# Reading a nanobody interface, swap by swap

The target is an FAD-binding FR-type domain-containing protein from unclassified Euryarchaeota, possibly just one domain of it.

Target sequence: MPEFTLTLREVREEATDTRTFAFDSEPRVVARPGQYLLVSLDAPGDPRRGSRSLSIASAPSDPGLLLTTRVRTASPFKRALDGLAVGDRIRAKGPLGRFYLPEGDAPAVLIAGGIGVTPFRAMVRASIDAGRRSPVSLITSDRTPDSIVFREEFDAWSVAHPWFTVTRTVTRPAESGAPWTGPVGRIDERRIGPALRAGAVLVAGPPSFADGMQALLASAGIPGDRVQIERFQGY

The binder is a nanobody with this starting sequence: QVQLQESGGGLVQPGGSLRLSCAASGSIGGVNNMGWYRQAPGKQREPVAISLPDGDTAYAEPVKGRFTISRDNAQNKVYLQMNSLKPEDTAVYYCWLYNPRTGRSSWGQGTQVTVSS

Predicted structure:
Amino acid sequence: MPEFTLTLREVREEATDTRTFAFDSEPRVVARPGQYLLVSLDAPGDPRRGSRSLSIASAPSDPGLLLTTRVRTASPFKRALDGLAVGDRIRAKGPLGRFYLPEGDAPAVLIAGGIGVTPFRAMVRASIDAGRRSPVSLITSDRTPDSIVFREEFDAWSVAHPWFTVTRTVTRPAESGAPWTGPVGRIDERRIGPALRAGAVLVAGPPSFADGMQALLASAGIPGDRVQIERFQGY
Amino acid sequence: QVQLQESGGGLVQPGGSLRLSCAASGSIGGVNNMGWYRQAPGKQREPVAISLPDGDTAYAEPVKGRFTISRDNAQNKVYLQMNSLKPEDTAVYYCWLYNPRTGRSSWGQGTQVTVSS
């Protein structure tokens, strides 16, 4: 896969410790929702030599490529990423991956842990653009209410598009001063009812989240051949 | 970035009506979605009504049949007509503009609506 250039156009806050970086690509790269980029930065001392896989949050209808990720100070890569200025140029390879929402009219369920919601934002946006009518249920688990990514956007989409629903749980609401009146705790059997009738179930999140959801889905009797899992390593 | 300013909030009796207005500093036409969100004390901000660029509208379930969103693209204004108001409609109401081509949201400062005897 040849390298290409990303030029930073905009940085915006999405949630606590989470930013969206909006890039123009040279040459123009169009990613299918669910794909990711291998991003290279000058990050001295980084154990992965300044390279990370970052999920693409944008759909083809969005301007450029949107990369949404946590920007905590845990690694030299993340510090270098958070230090970029508008107009800065970085190198990337891709788009890569095969984590796709299947085509067709079957109901689908999307299950996200934390920043694992990123590919699902791209999928929902693209489904809106395509005039989808079949149900998509997004189920998310986040640590605190202020760590929920794309919250207002998903809420508006669920009102505007009756085929799309979003439900949320928060595992540690007491760690935030933000109010929370919704569900508390991990995603459990009570919350995956839509998956029982879905033709596809997609799971994205940290490895422990993905493993837990895989086990939960299996225990609920959902056939493994309907389940796709994307594990977000190196968080 | 488009600036948004709400007006028309206030105190009203249950069963009463209010009309909220939102003035935008730039064009609200084209591909822009417009809408209203609200935030009650101790609750998360939630969508109330959405106006799509093709003229379609959508409403959150608690307000269906009682609230009507409209827009005037020539004057860059969006409105929320609120009828049959209930105490649970008490909240700060925010005007919202979303450009799906940029992925950007703009928010107003909010206008208080209080439904009480």
């Amino acid at each position: 896969m040849p390298e290409f250039t990303l030029t930073l156009r905009e940085v915006r806050e999405e949630a606590t410790d989470t930013r969206t970086f909006a890039f123009d690509s040279e040459p123009r790269v169009v990613a299918r929702p669910g794909q990711y980029l291998l991003v290279s930065l000058d990050a001295p001392g980084d154990p992965r030599r300044g390279s990370r896989s970052l999920s693409i949050a944008s759909a083809p209808s969005d301007p450029g490529l949107l990369l949404t990720t946590r920007v905590r100070t845990a690694s030299p890569f993340k510090r270098a990423l958070d230090g970029l200025a508008v107009g800065d140029r970085i190198r990337a390879k891709g788009p890569l991956g095969r984590f796709y929402l299947p085509e067709g009219d079957a109901p689908a369920v999307l299950i996200a842990g934390g920043i694992g919601v990123t590919p699902f934002r791209a999928m929902v946006r693209a489904s809106i653009d395509a005039g989808r009518r079949s149900p998509v249920s997004l189920i998310t688990s986040d640590r605190t209410p202020d760590s929920i990514v794309f919250r207002e956007e998903f809420d508006a989409w669920s009102v505007a598009h009756p085929w799309f629903t979003v439900t949320r749980t928060v595992t540690r609401p007491a760690e935030s001063g933000a109010p929370w009146t919704g569900p508390v705790g991990r995603i459990d059997e009570r919350r995956i009812g839509p998956a029982l009738r879905a033709g596809a179930v997609l799971v994205a999140g940290p490895p422990s989240f993905a493993d837990g959801m895989q086990a939960l889905l299996a225990s609920a009797g959902i056939p493994g051949d309907r389940v796709q899992i994307e594990r977000f390593q190196g968080y | 970035q488009v600036q948004l300013q709400e007006s028309g909030g206030g105190l009203v009796q249950p069963g009463g009506s209010l009309r909220l207005s939102c003035a935008a500093s730039g064009s609200i036409g084209g591909v822009n979605n417009m809408g209203w969100y609200r935030q009650a004390p101790g609750k998360q901000r939630e969508p109330v009504a959405i106006s799509l660029p093709d003229g379609d509208t959508a409403y959150a379930e608690p307000v269906k049949g009682r609230f009507t969103i409209s827009r005037d693209n020539a004057q860059n204004k969006v409105y929320l007509q609120m009828n049959s108001l209930k105490p649970e409609d008490t909240a700060v109401y925010y005007c919202w503009l979303y450009n799906p081509r940029t992925g950007r949201s703009s928010w107003g400062q909010g206008t208080q609506v209080t439904v009480s005897s």

The site is largely helical, taking in the target's Arg121, Arg125 and a stretch from Arg151 to Ala160. Beside these lie Glu10 and Arg12 on a strand, and loops carrying Asp62, Pro63 and Pro179 to Thr181. The nanobody meets this surface with CDR2, CDR3 and several framework residues.

Every structure here is computed, and so is every verdict on binding; none is measured. Each candidate is built on the best design so far, the current lead, and compared with it. Swaps are always in the binder, and numbering is sequential along each chain, with no antibody scheme.

## Arg101Lys

How does Arg101Lys rate? Harmful, by prediction. In CDR3, Arg101 only brushes the target's Asp62 and Pro63, yet with lysine the binder finds no reliable placement. Arginine's broad guanidinium group may offer something beyond charge, though such light contacts hardly explain the loss.

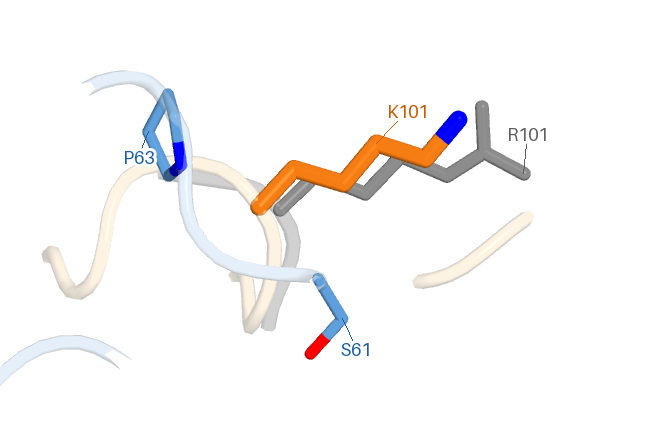
Arg101Lys laid onto the earlier design's pose near the target's Ser61 and Pro63, with the old side chain gray, the new one orange and target residues blue. Here and below, any dashes link polar atoms that lie close in one sampled model; only those that persist from model to model count as bonds in the text.

## Leu52Val

Does Leu52Val hurt? Yes, predicted binding suffers. Leu52 in CDR2 has no consistent contact with the target, but shortening it to valine leaves the docking uncertain. The contacts offer no explanation.

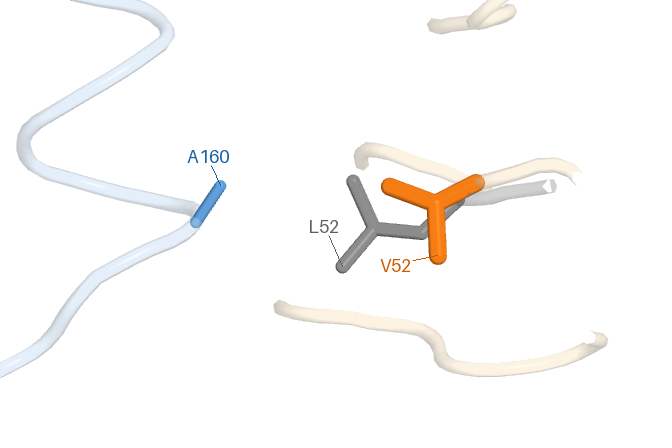
Leu52Val, shown with the target's Ala160.

## Tyr59Phe

Is Tyr59Phe likely to strengthen binding? No, it is predicted to be about neutral. Either ring at this CDR2 position just grazes the target's Val159, so the hydroxyl appears dispensable. The starting design remains the current lead.

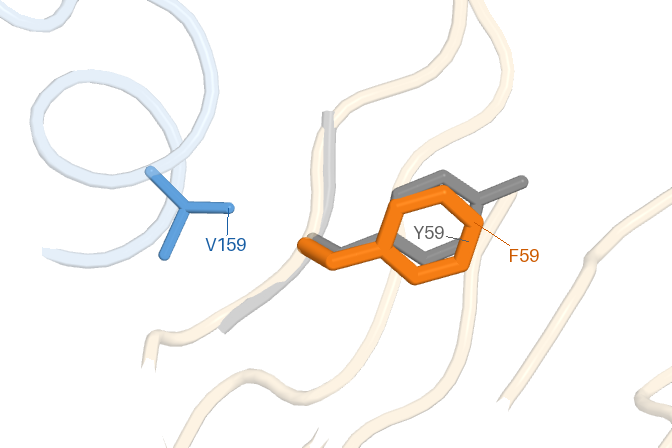
Tyr59Phe, shown with the target's Val159.

## Gly103Glu

What does Gly103Glu do to binding? It is expected to weaken it. Gly103 in CDR3 lightly touches the target's Arg12 and Arg121, which might seem to welcome an acid, but the candidate has no dependable binding arrangement. The target's Asp62 is also nearby, so glutamate may be repelled, or simply too long.

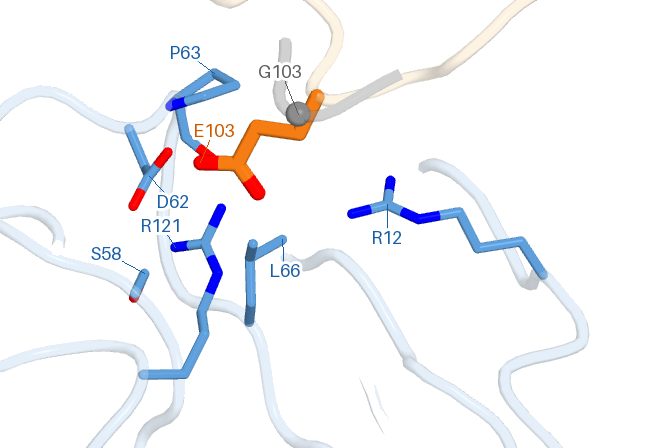
Gly103Glu laid onto the earlier design's pose, among the target's Arg12, Ser58, Asp62, Pro63, Leu66 and Arg121.

## Gly103Thr

Does Gly103Thr cost any affinity? No, the predicted gain is large. Where glycine scarcely reached the target, threonine hydrogen-bonds to Arg12 through both side chain and backbone, and rests against Asp62. The binder's Arg104 also settles against Arg12, despite their like charges. A short, uncharged polar group seems to suit this spot between opposite charges. This candidate becomes the current lead.

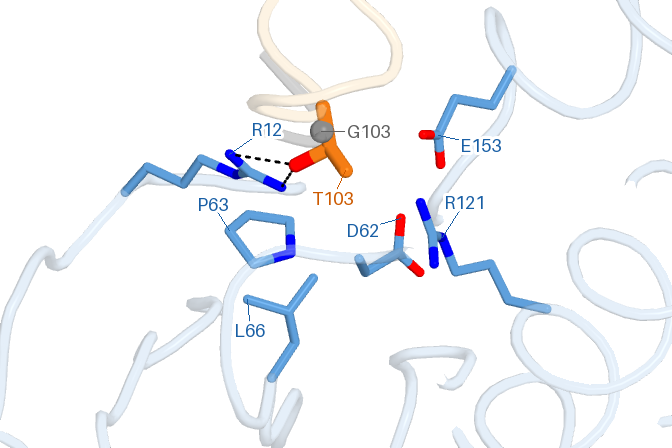
Gly103Thr, among the target's Arg12, Asp62, Pro63, Leu66, Arg121 and Glu153.

## Trp96Val

Is Trp96Val likely to tighten binding? No, modelled binding is far weaker. Trp96 in CDR3 lies against the target's helical Ala156, and with valine the complex can no longer be placed with confidence. Alanine projects very little, so it probably takes a large side chain to reach and cover it.

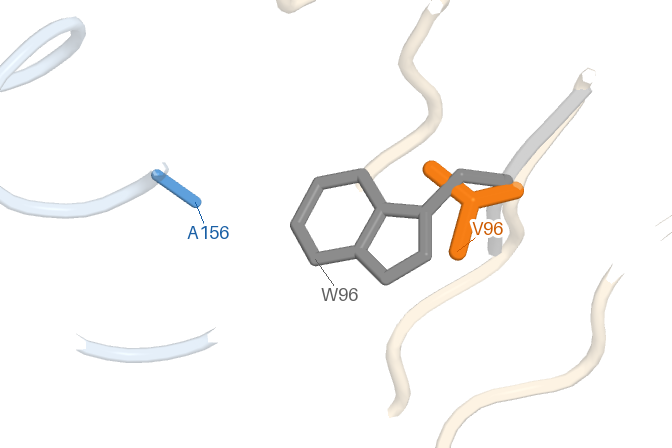
Trp96Val laid onto the earlier design's pose, beside the target's Ala156.

## Ile50Thr/Pro100Arg

How does Ile50Thr/Pro100Arg fare? Much worse, in the prediction. Ile50 in CDR2 covers the target's Ala156 and Val159, while Pro100 in CDR3 skims Asp62 and Arg125. With both swapped, no convincing complex emerges. Threonine may cover the nonpolar patch poorly, and arginine may be repelled by Arg125, but the two effects cannot be separated.

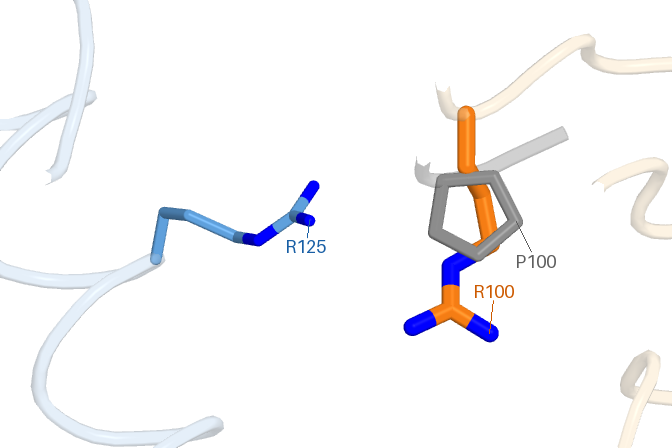
The Pro100Arg swap, shown with the target's Arg125.

## Arg104Asn

Does Arg104Asn hurt? Yes, predicted binding suffers badly. Arg104 in CDR3 lies against the target's Glu10 and Arg12 and forms a salt bridge with Glu10. Asparagine trades all this for a hydrogen bond to Arg12, and the binder's Thr103 loses its backbone bond to that same residue. The salt bridge appears to be worth the price of having two arginines close together.

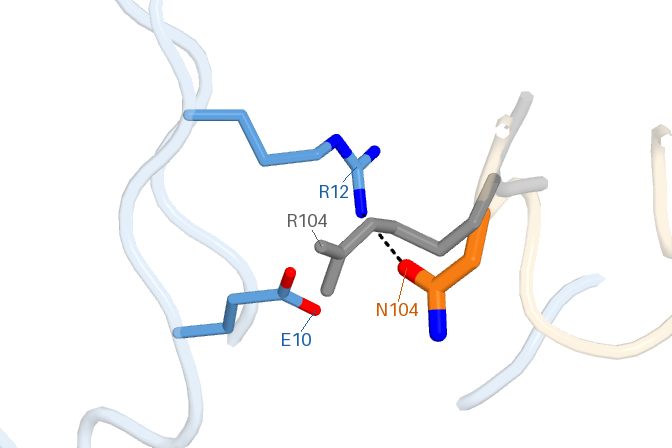
Arg104Asn, shown with the target's Glu10 and Arg12.

## Ala58Asn/Arg104Leu

Is Ala58Asn/Arg104Leu likely to improve binding? No, a steep drop is predicted. In CDR2, Asn58 keeps alanine's contact with the target's Val159 and adds Ala160. Leu104 still leans on Arg12 but gives up Glu10, and the framework's Tyr37 loses its packing against the target's Glu152. The missing salt bridge is a plausible cause, as with Arg104Asn, though Asn58 may share the blame.

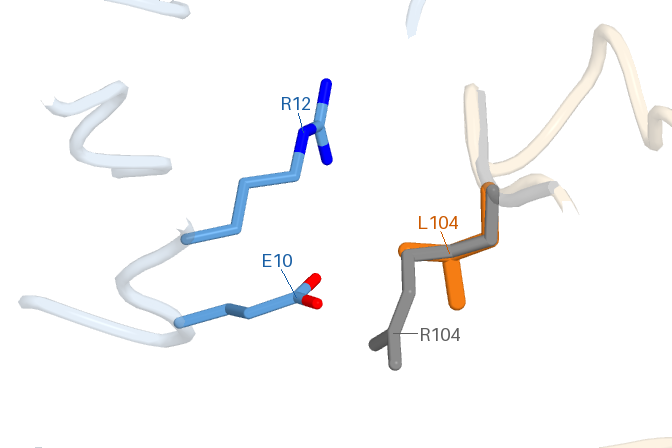
The Arg104Leu swap, shown with the target's Glu10 and Arg12.

## Ala58Gly/Pro100Glu

How does Ala58Gly/Pro100Glu rate? Beneficial, by prediction. Glu100 replaces proline's glancing contacts with a salt bridge to the target's Arg125. Gly58 only brushes Val159 and Ala160, but the binder's Ile50 and Leu52 now both press against Ala160, and its framework Gln44 gains a hydrogen bond to the backbone of the target's Thr181.

The new charge pair may help, and glycine may let CDR2 settle closer, but neither swap is tested alone. Both go forward in the current lead.

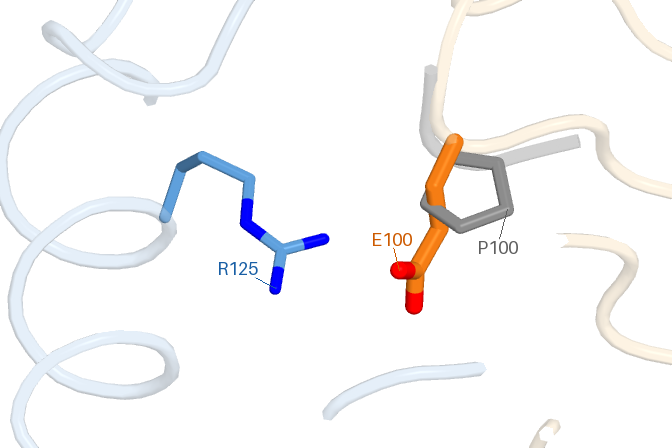
The Pro100Glu swap, shown with the target's Arg125.

## Thr103Gly

Does Thr103Gly set binding back? Yes, the computed loss is large. Glycine keeps the backbone bond to the target's Arg12 but loses the side-chain bond and the contact with Asp62. Farther off, the binder's Tyr37 stops packing against Glu152, and its Gln44 loses both bonds to Thr181. Gln44 bonds to the target's Arg151 instead, and the binder's Arg101 meets Pro63, evidently without making up the difference. Threonine's side chain seems to help seat the whole binder.

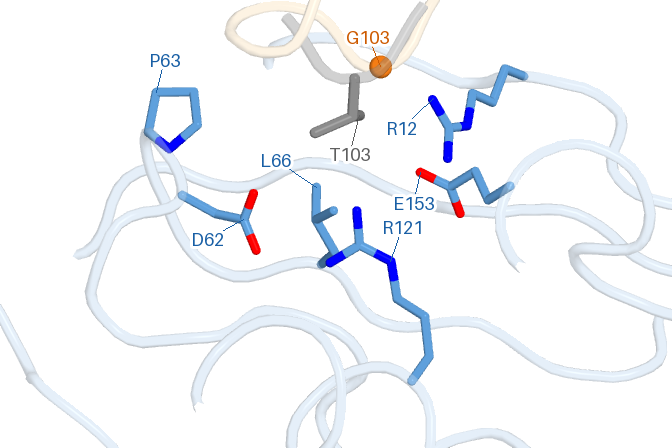
Thr103Gly, among the target's Arg12, Asp62, Pro63, Leu66, Arg121 and Glu153.

## Leu52Thr

Is Leu52Thr likely to strengthen binding? No, it is predicted to weaken it. In the current lead, Leu52 rests on the target's Ala160, which threonine hardly reaches. Valine and threonine are both shorter than leucine and branch next to the backbone, so length or shape may matter here, although lost contact alone cannot explain the earlier valine result.

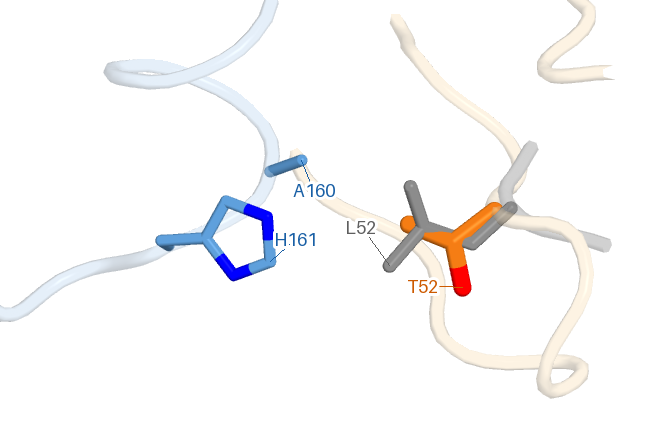
Leu52Thr, shown with the target's Ala160 and His161.

## Tyr59Ser/Thr102Gln

What does Tyr59Ser/Thr102Gln do to binding? It is expected to do considerable harm. Ser59 grazes the target's Val159 just as tyrosine does. In CDR3, Thr102 makes a backbone hydrogen bond to the target's Arg12, which fades to a light touch with glutamine. The loop may shift, or the missing ring at 59 may unsettle CDR2; this pairing cannot tell us which.

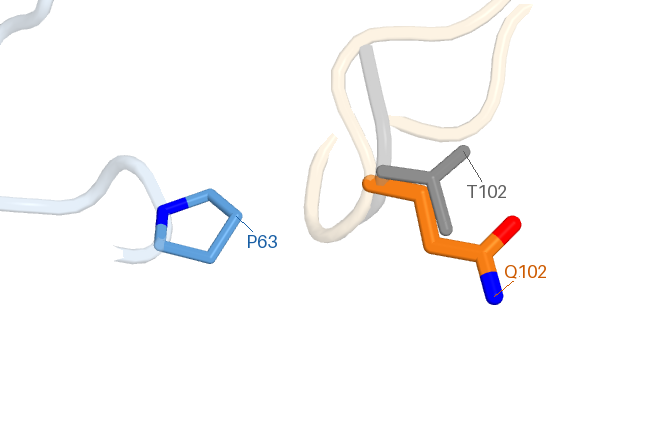
The Thr102Gln swap, shown with the target's Pro63.

## Asn33Thr

Does Asn33Thr hurt? No, it is predicted to help. Neither residue at this CDR1 position makes lasting contact with the target, but the binder's Glu100 gains a backbone hydrogen bond to the target's Arg125. The effect is presumably indirect, perhaps through the way CDR1 supports CDR3. The swap is kept.

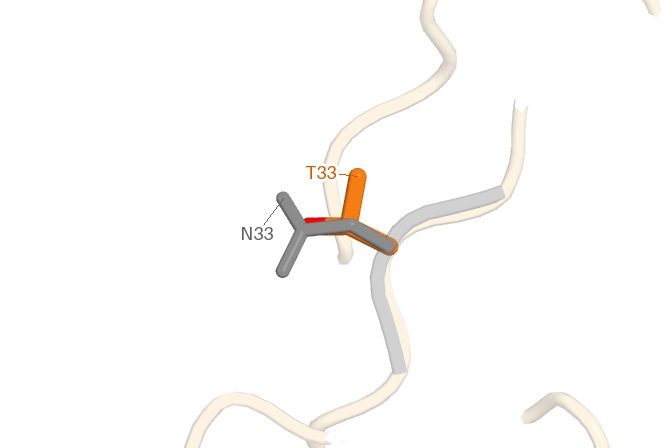
Asn33Thr, with no target residue close enough to be drawn.

## What this target wants

The best design carries Asn33Thr/Ala58Gly/Pro100Glu/Gly103Thr. It is predicted to bind far better than the starting nanobody, with a confidently modelled interface.

Final sequence: QVQLQESGGGLVQPGGSLRLSCAASGSIGGVNTMGWYRQAPGKQREPVAISLPDGDTGYAEPVKGRFTISRDNAQNKVYLQMNSLKPEDTAVYYCWLYNERTTRSSWGQGTQVTVSS

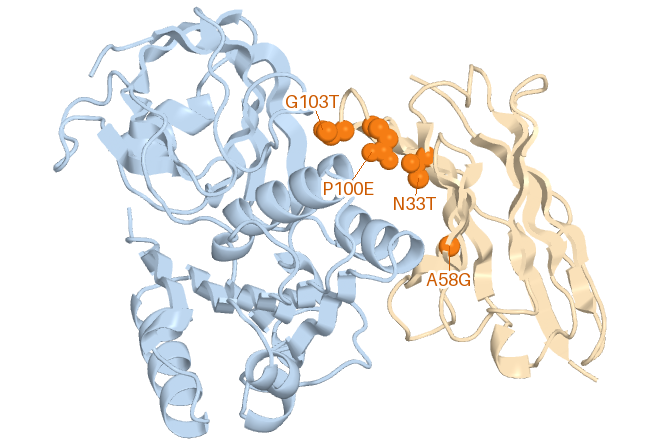
The whole final complex, with the target pale blue, the binder pale orange and the side chains that differ from the start as orange spheres.

The predictions favor a CDR3 matched to the target's charges. The clearest preferences are a short, uncharged hydroxyl side chain at binder position 103, where threonine engages Arg12 and Asp62, and arginine at 104 to pair with Glu10. Glutamate at 100 complements Arg125, though its benefit is seen only together with Gly58. Away from the contact surface, threonine is preferred to asparagine at 33.

Along the target's helix, the predictions favor substantial nonpolar side chains, with the binder's Trp96, Ile50 and Leu52 together covering Ala156, Val159 and Ala160. Position 59 accepts either tyrosine or phenylalanine.

Several other binder residues carry the modelled interface but are never varied. Tyr98 hydrogen-bonds to the target's Arg121 and Glu153, Tyr37 and Trp107 meet Glu152, Pro47 sits against Asp155 and Val159, and Gln44 bonds to Thr181.

The predictions argue against shrinking Trp96 or Leu52, putting glycine or glutamate at 103, giving up the salt bridge at 104, and even exchanging Arg101 for lysine. Ile50Thr/Pro100Arg and Tyr59Ser/Thr102Gln are also disfavored as pairs, with the share of each swap unresolved.